Mutating a minibinder against a plasmid recombination enzyme

The target, from a plasmid recombination enzyme of Lachnospiraceae bacterium A2: METKRRHIPTWLYKLGGRLDKQYAEIVSALSDINAFNAGKKRDKALELIAAWLPDVEKFSKEISKQQAYIDSLKERIGQESDYAGRMRDEKYEQELKVQKANQRIFELQKTNQQVERLLKKIPPEVLEELQKSNRNRAKER

The starting binder, 71 residues long: SRRRRRGGGDDEEDDREIKRLIKILKKDGKIARNLRRRARRDGSIDLLKELVRLFGKMLKNIIKVLKLSDN

Predicted structure:
Amino acid sequence: METKRRHIPTWLYKLGGRLDKQYAEIVSALSDINAFNAGKKRDKALELIAAWLPDVEKFSKEISKQQAYIDSLKERIGQESDYAGRMRDEKYEQELKVQKANQRIFELQKTNQQVERLLKKIPPEVLEELQKSNRNRAKER
Amino acid sequence: SRRRRRGGGDDEEDDREIKRLIKILKKDGKIARNLRRRARRDGSIDLLKELVRLFGKMLKNIIKVLKLSDN
Repeated sequence: METKRRHIPTWLYKLGGRLDKQYAEIVSALSDINAFNAGKKRDKALELIAAWLPDVEKFSKEISKQQAYIDSLKERIGQESDYAGRMRDEKYEQELKVQKANQRIFELQKTNQQVERLLKKIPPEVLEELQKSNRNRAKER
Repeated sequence: SRRRRRGGGDDEEDDREIKRLIKILKKDGKIARNLRRRARRDGSIDLLKELVRLFGKMLKNIIKVLKLSDN
């Protein structure tokens, strides 16, 4: 997923356009200055500049806020990626344990079948005698 | 529906450039406030012209940030 890309909200584009228009007005205010209009043009330029600077600060603050949010998302994605990697490794280790256990079960089942075939060949009276001679109590430690 | 980038360019590189440009904008903003204060105090057209030149630089950087953020 690509979380780095963002869409600039419409009001921020409009702010950029207003800043551009106001800059042009400031440049115009300082053009064609003569002895008769210098004070008026200076005062107009100062007024426009006073309105321009807070809007630049607003732009910078909003973009900084968006960058901080993107940085926090990147940190969360990295943490989730690390966790997913550890879970994948753990799953693999558990799969190996299950595979080994199944192989051992298969070997024990095969051995049990062999024992059962051998016991079938012993006459019942002999088998009963051997069981009595060797058997402990029903319950073991 | 996520849009794909068409050309080259690295989103990490764009993020670094945006952060750099914002740092410069904040620094230039402080300089601009000082210039405005001095220009108002002294009634200096020359300081206002210097401030307008700084505004041109700042505006170029604002446009760059908007372009990088939209890509």

The site was mostly helical. It offered hydrophobic and aromatic side chains, including Tyr23, Leu46, Ile49, Trp52, Leu53 and Phe59, along with polar ones such as Glu57, Ser64, Gln67 and Lys74. The binder met it with two helices. Every structure and binding outcome here was computed, and none was measured. Each mutant was made from, and compared with, the current lead, initially the starting binder.

The first mutant combined E12V and I18L in helix 1, where Glu12 formed a salt bridge with target Lys74 and Ile18 rested against target Gln67. When it came to predicted binding, things got far worse. No reliable complex emerged, so contacts could not explain why.

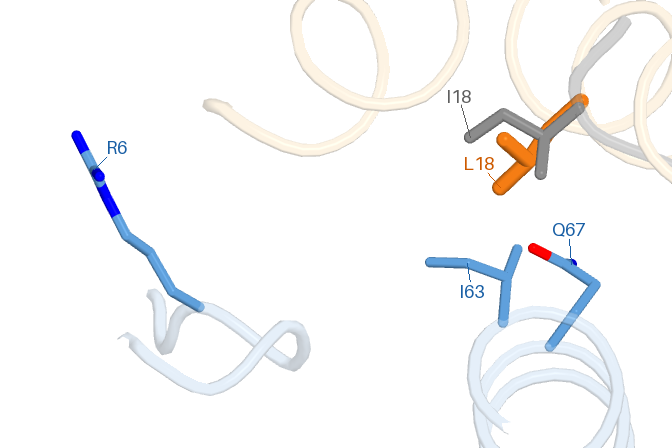
I18L near target Arg6, Ile63 and Gln67, with the old side chain gray, the new one orange and target residues blue. Each close-up shows one of several predicted models, with close polar atoms joined by dashes; some don't hold up in repeat predictions, and the text doesn't count them.

Next came D15Q, replacing another salt-bridge partner of target Lys74, and L66A, shortening a helix 2 leucine that touched target Tyr13 and Phe59. Modelled binding with this pair worsened sharply. The binder's placement was uncertain, though losing either charge or hydrophobic surface could have hurt.

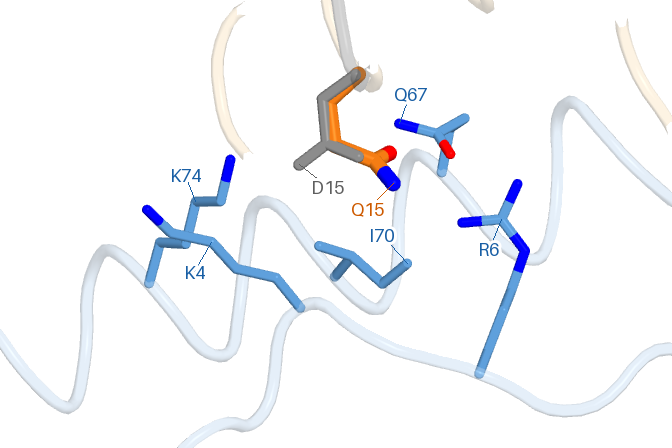
D15Q, overlaid on the earlier design's pose, near target Arg6, Gln67 and Lys74.

L66A was then paired with R33Y, which replaced the helix 1 arginine bridging to target Glu57. Binding-wise, this mutant was predicted to be badly impaired, again without a trustworthy complex. The shared L66A was a suspect, but it was never tested alone.

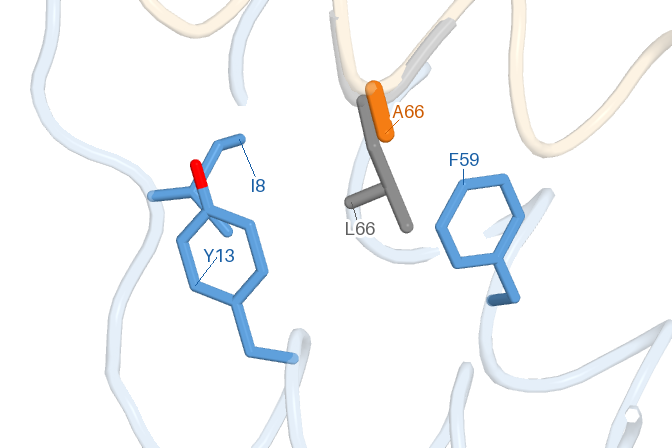
L66A near target Ile8, Tyr13 and Phe59.

R36Y and R40K changed two helix 1 arginines. Arg36 lay against target Ile49, Ala50 and Leu53, and Arg40 against target Leu46. Introducing them raised predicted binding greatly, and this mutant became the current lead. The tyrosine kept the arginine's partners and added target Leu46, which the lysine also touched. An aromatic ring plausibly suited this hydrophobic patch better than a charged group, although the two mutations were not separated.

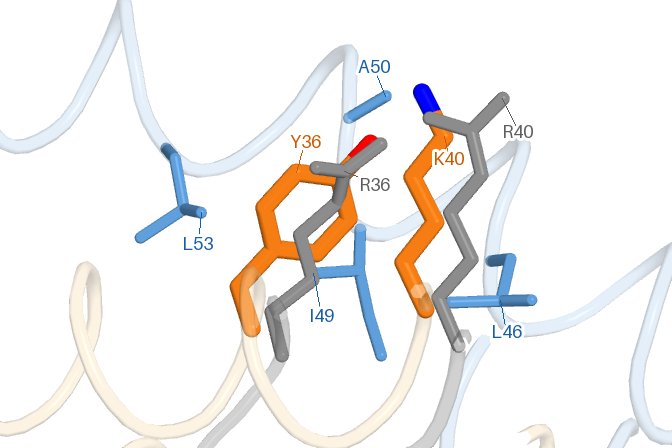
R36Y and R40K with target Leu46, Ile49, Ala50 and Leu53.

On that background, K40A trimmed the lysine beside target Leu46, while I45D replaced a helix 2 isoleucine touching target Ile33, Ala38 and Arg42. In the model, they appeared to leave the binder much worse at binding. The aspartate formed a salt bridge with target Arg42, but the alanine hardly reached Leu46 and the binder shifted. The charge pair apparently could not make up for lost packing.

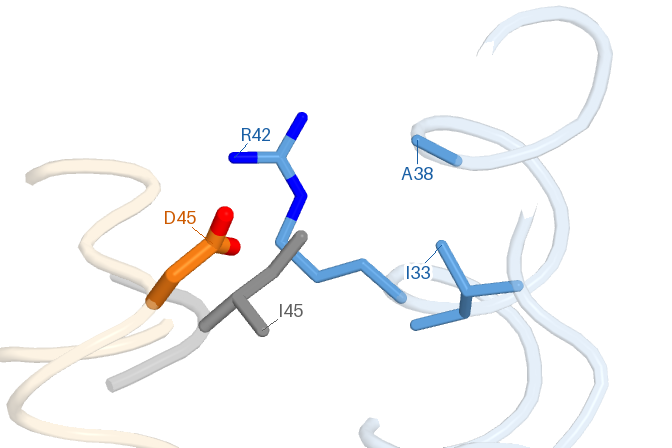
I45D with target Ile33, Ala38 and Arg42.

Y36V removed the ring from the target's Leu46 patch, and V52Y enlarged a helix 2 valine contacting target Tyr23 and Leu30. This mutant was expected to bind far more loosely. With no dependable structure, lost packing and crowding remained guesses.

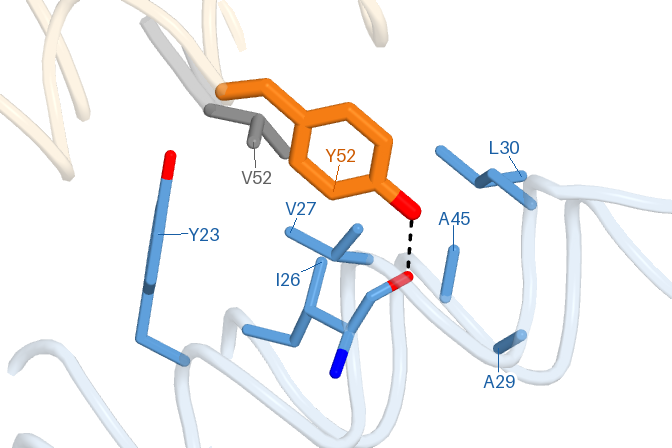
V52Y near target Tyr23, Ile26, Val27 and Leu30.

I22E and R33L both fell in helix 1. Ile22 had nestled against target Ile63, Ser64 and Gln67, while Arg33 touched target Leu53 and bridged to Glu57. For this pair, computed binding got far worse. The glutamate hydrogen-bonded to target Ser64, and the leucine only grazed Leu53, probably a poor trade for the earlier packing and salt bridge.

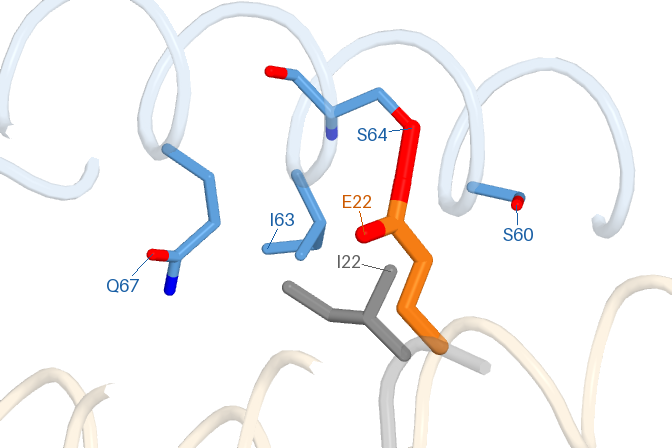
I22E with target Ser60, Ile63, Ser64 and Gln67.

F55H and G56A altered the middle of helix 2, where Phe55 sat among target Tyr23, Ile26, Ile49, Trp52 and Leu53, and binder Gly56 brushed target Tyr23. Predicted binding with them worsened greatly. The histidine lost target Ile26, the alanine pressed on Tyr23, and the binder moved. A polar ring in hydrophobic surroundings, or the added methyl, may have unsettled the fit.

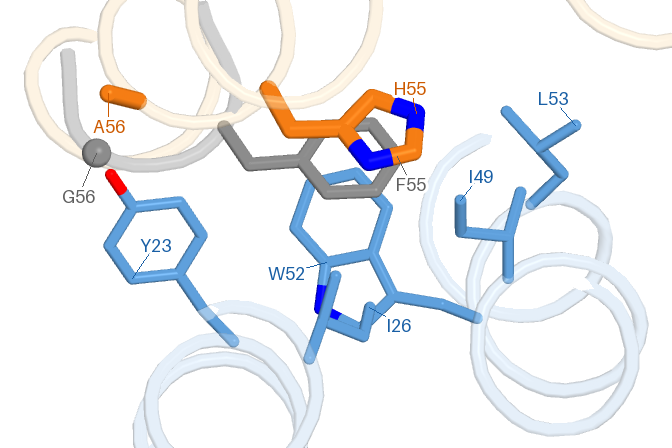
F55H and G56A with target Tyr23, Ile26, Ile49, Trp52 and Leu53.

Y36W enlarged the ring on the target's Leu46 patch, and I45T replaced the isoleucine against target Ile33, Ala38 and Arg42. In modelled binding, the mutant was severely impaired. The tryptophan kept most of the packing and hydrogen-bonded to the backbone of target Leu46, but the threonine scarcely met Ile33. As with I45D, lost hydrophobic contact was a plausible cause.

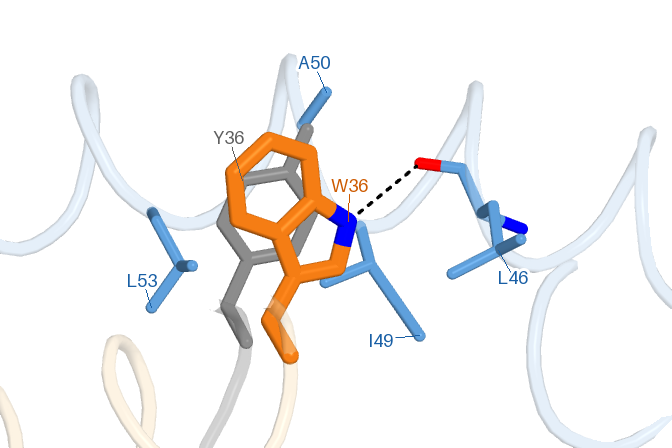
Y36W with target Leu46, Ile49, Ala50 and Leu53.

K26S shortened a helix 1 lysine hydrogen-bonded to target Ser64, and I62V shortened a helix 2 isoleucine touching target Phe59. Introducing them lowered predicted binding steeply. The complex was too uncertain to show which mattered.

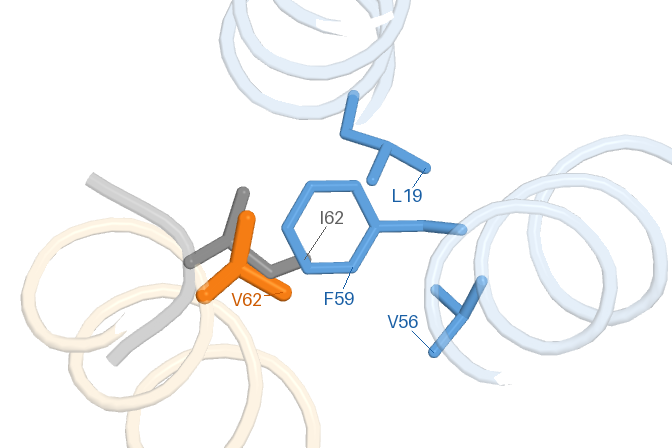
I62V near target Leu19, Val56 and Phe59.

V52I added a methyl beside target Tyr23 and Leu30, while F55Y added a hydroxyl to the ring contacting the target's Tyr23 and Trp52 cluster. In the model, they left the binder far worse at binding. It shifted, putting the isoleucine on target Phe59 and Ser60 and the tyrosine on target Leu19, Trp52, Val56 and Phe59. The original arrangement may have lacked room for the extra bulk.

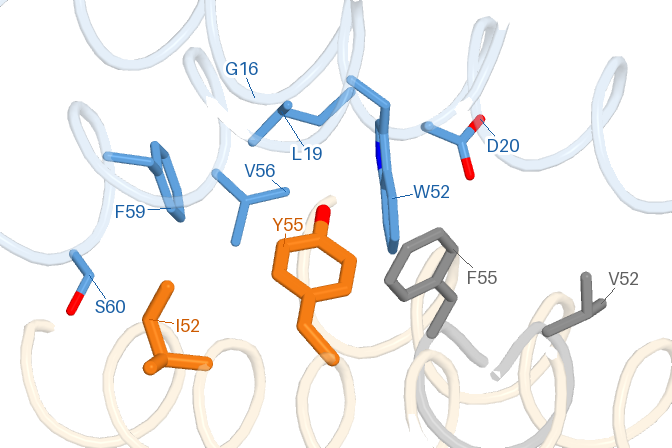
F55Y and V52I with target Leu19, Trp52, Val56, Phe59 and Ser60.

Y36I took the ring off the target's Leu46 patch, and L66W enlarged the leucine against target Tyr13 and Phe59. The prediction for this mutant was much looser binding. The isoleucine retained only target Ile49 and Leu53, while the tryptophan exchanged target Tyr13 for Gly16. Either loss could have contributed.

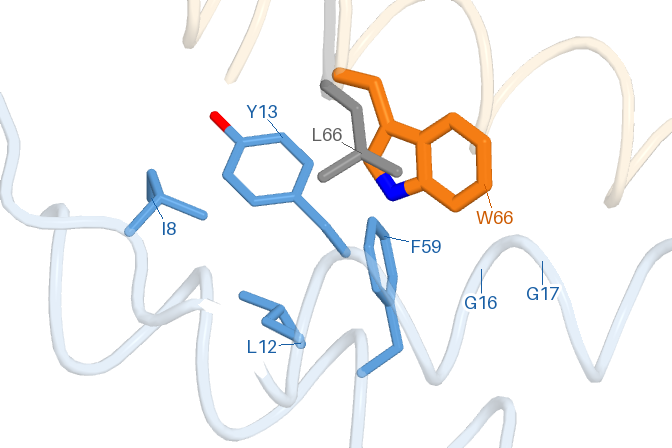
L66W with target Tyr13, Gly16 and Phe59.

Y36F removed a hydroxyl at the target's Leu46 patch, and F55Y added one at its Tyr23 and Trp52 cluster. Here, predicted binding got far worse. Binder Phe36 lost target Leu53, while Tyr55 kept all its predecessor's partners. These modest differences did not explain the drop well, although burying a hydroxyl can be costly.

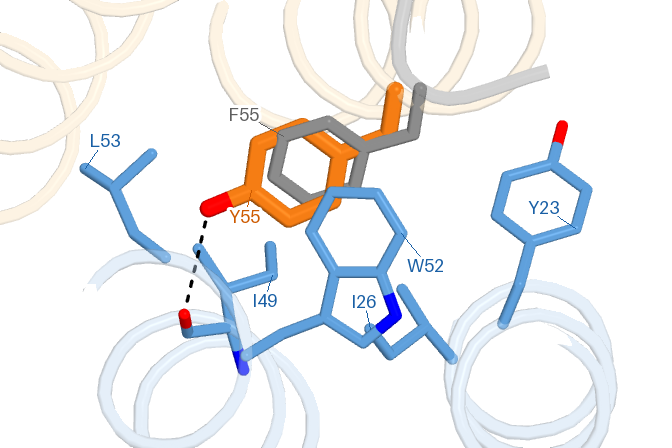
F55Y with target Tyr23, Ile26, Ile49, Trp52 and Leu53.

F55A removed the ring from that same cluster, and L59T changed a leucine one turn along, which touched target Leu19, Asp20 and Tyr23. Computed binding with this pair improved, making it the current lead. The alanine still met target Tyr23 and Trp52, and the threonine kept Asp20 and Tyr23. Binder Leu48, Met58 and Ile63 gained contacts with target Ala45, Trp52 and Asp20, respectively, though some contacts elsewhere were lost. Together, the smaller side chains may have let helix 2 settle more comfortably.

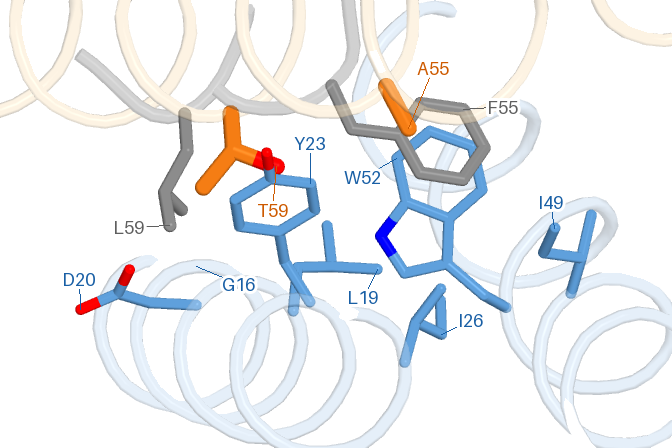
F55A and L59T with target Leu19, Asp20, Tyr23 and Trp52.

From this lead, R33V removed the salt bridge to target Glu57, and L66R replaced the leucine on target Tyr13 and Phe59. Binding-wise, the prediction was about unchanged, and the lead stayed. The valine only skimmed target Leu53, but the arginine lay against target Tyr13 and Gly16 and hydrogen-bonded to the Tyr13 backbone, perhaps offsetting the losses.

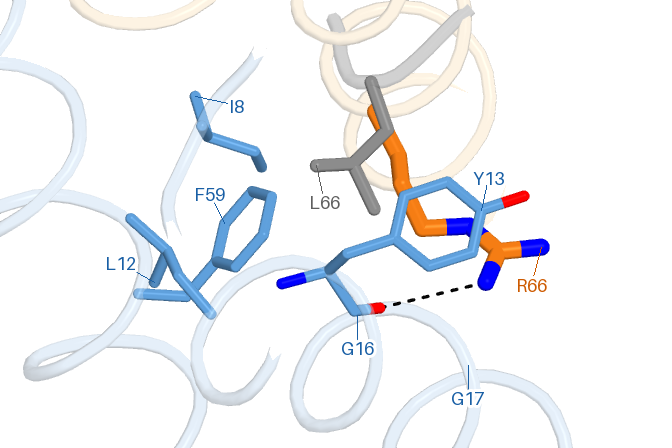
L66R with target Tyr13, Gly16 and Phe59.

G43A changed a loop glycine just within reach of target Arg42, and V65I extended a helix 2 valine against target Ile63. Introducing them left predicted binding roughly intact, and neither was kept. Both residues retained their partners, suggesting the extra methyls added little.

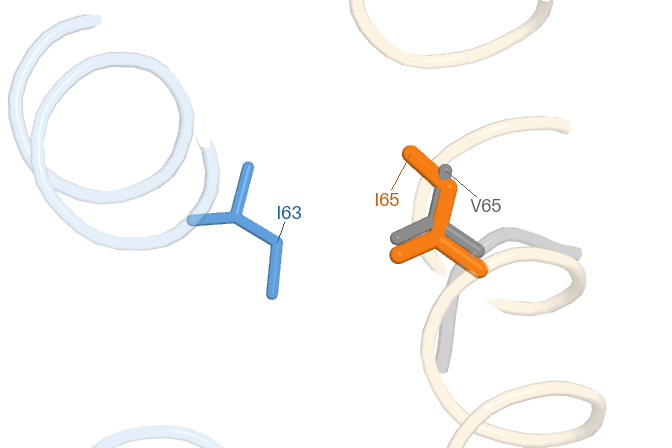
V65I with target Ile63.

A55L enlarged the alanine against target Tyr23 and Trp52, while M58K replaced a methionine also touching Trp52. In the model, they appeared to leave the binder far worse at binding. The leucine contacted target Trp52 and Leu53, and the lysine met Val56 instead of Trp52. Renewed bulk, or a charge on hydrophobic surface, may have been responsible.

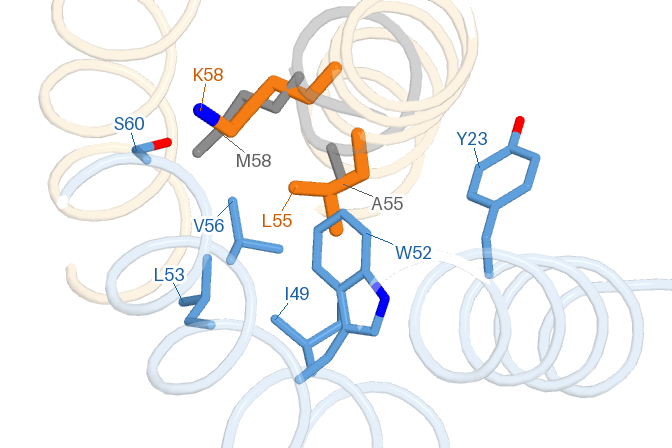
A55L and M58K with target Tyr23, Trp52, Leu53 and Val56.

The best design carried R36Y, R40K, F55A and L59T, and was predicted to bind far better than the start, with a confidently modelled interface.

Its sequence: SRRRRRGGGDDEEDDREIKRLIKILKKDGKIARNLYRRAKRDGSIDLLKELVRLAGKMTKNIIKVLKLSDN

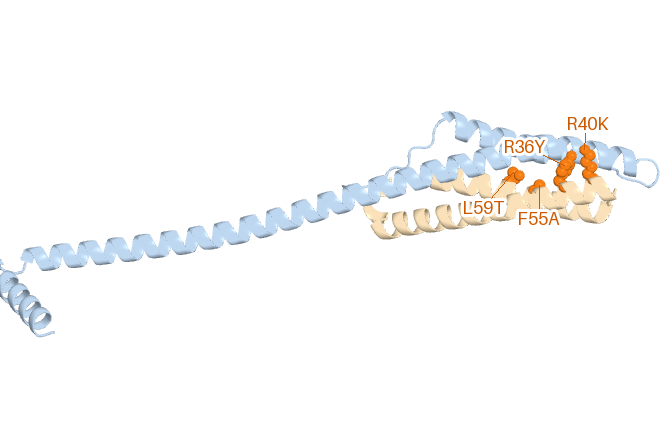
The final complex, with the target pale blue, the binder pale orange and side chains differing from the start as orange spheres.

Overall, the predictions favored tyrosine at binder position 36, over target Leu46, Ala50 and Leu53. Every mutant replacing it fared far worse, even with another aromatic. They also favored hydrophobic side chains at binder positions 22, 45, 58 and 62, facing target Ile63, Arg42, Trp52 and Phe59, and the small alanine and threonine pair at 55 and 59 beside target Tyr23. Position 66 accommodated leucine or, alongside R33V, arginine. Binder Glu12, Asp15 and Lys19 supplied complementary charges around target Lys74 and Asp71.

The predictions argued against polar replacements at 22, 45 and 58, extra bulk at 52, and polar rings at 55. Because every mutation came with a partner, these preferences remained inferences from pairs.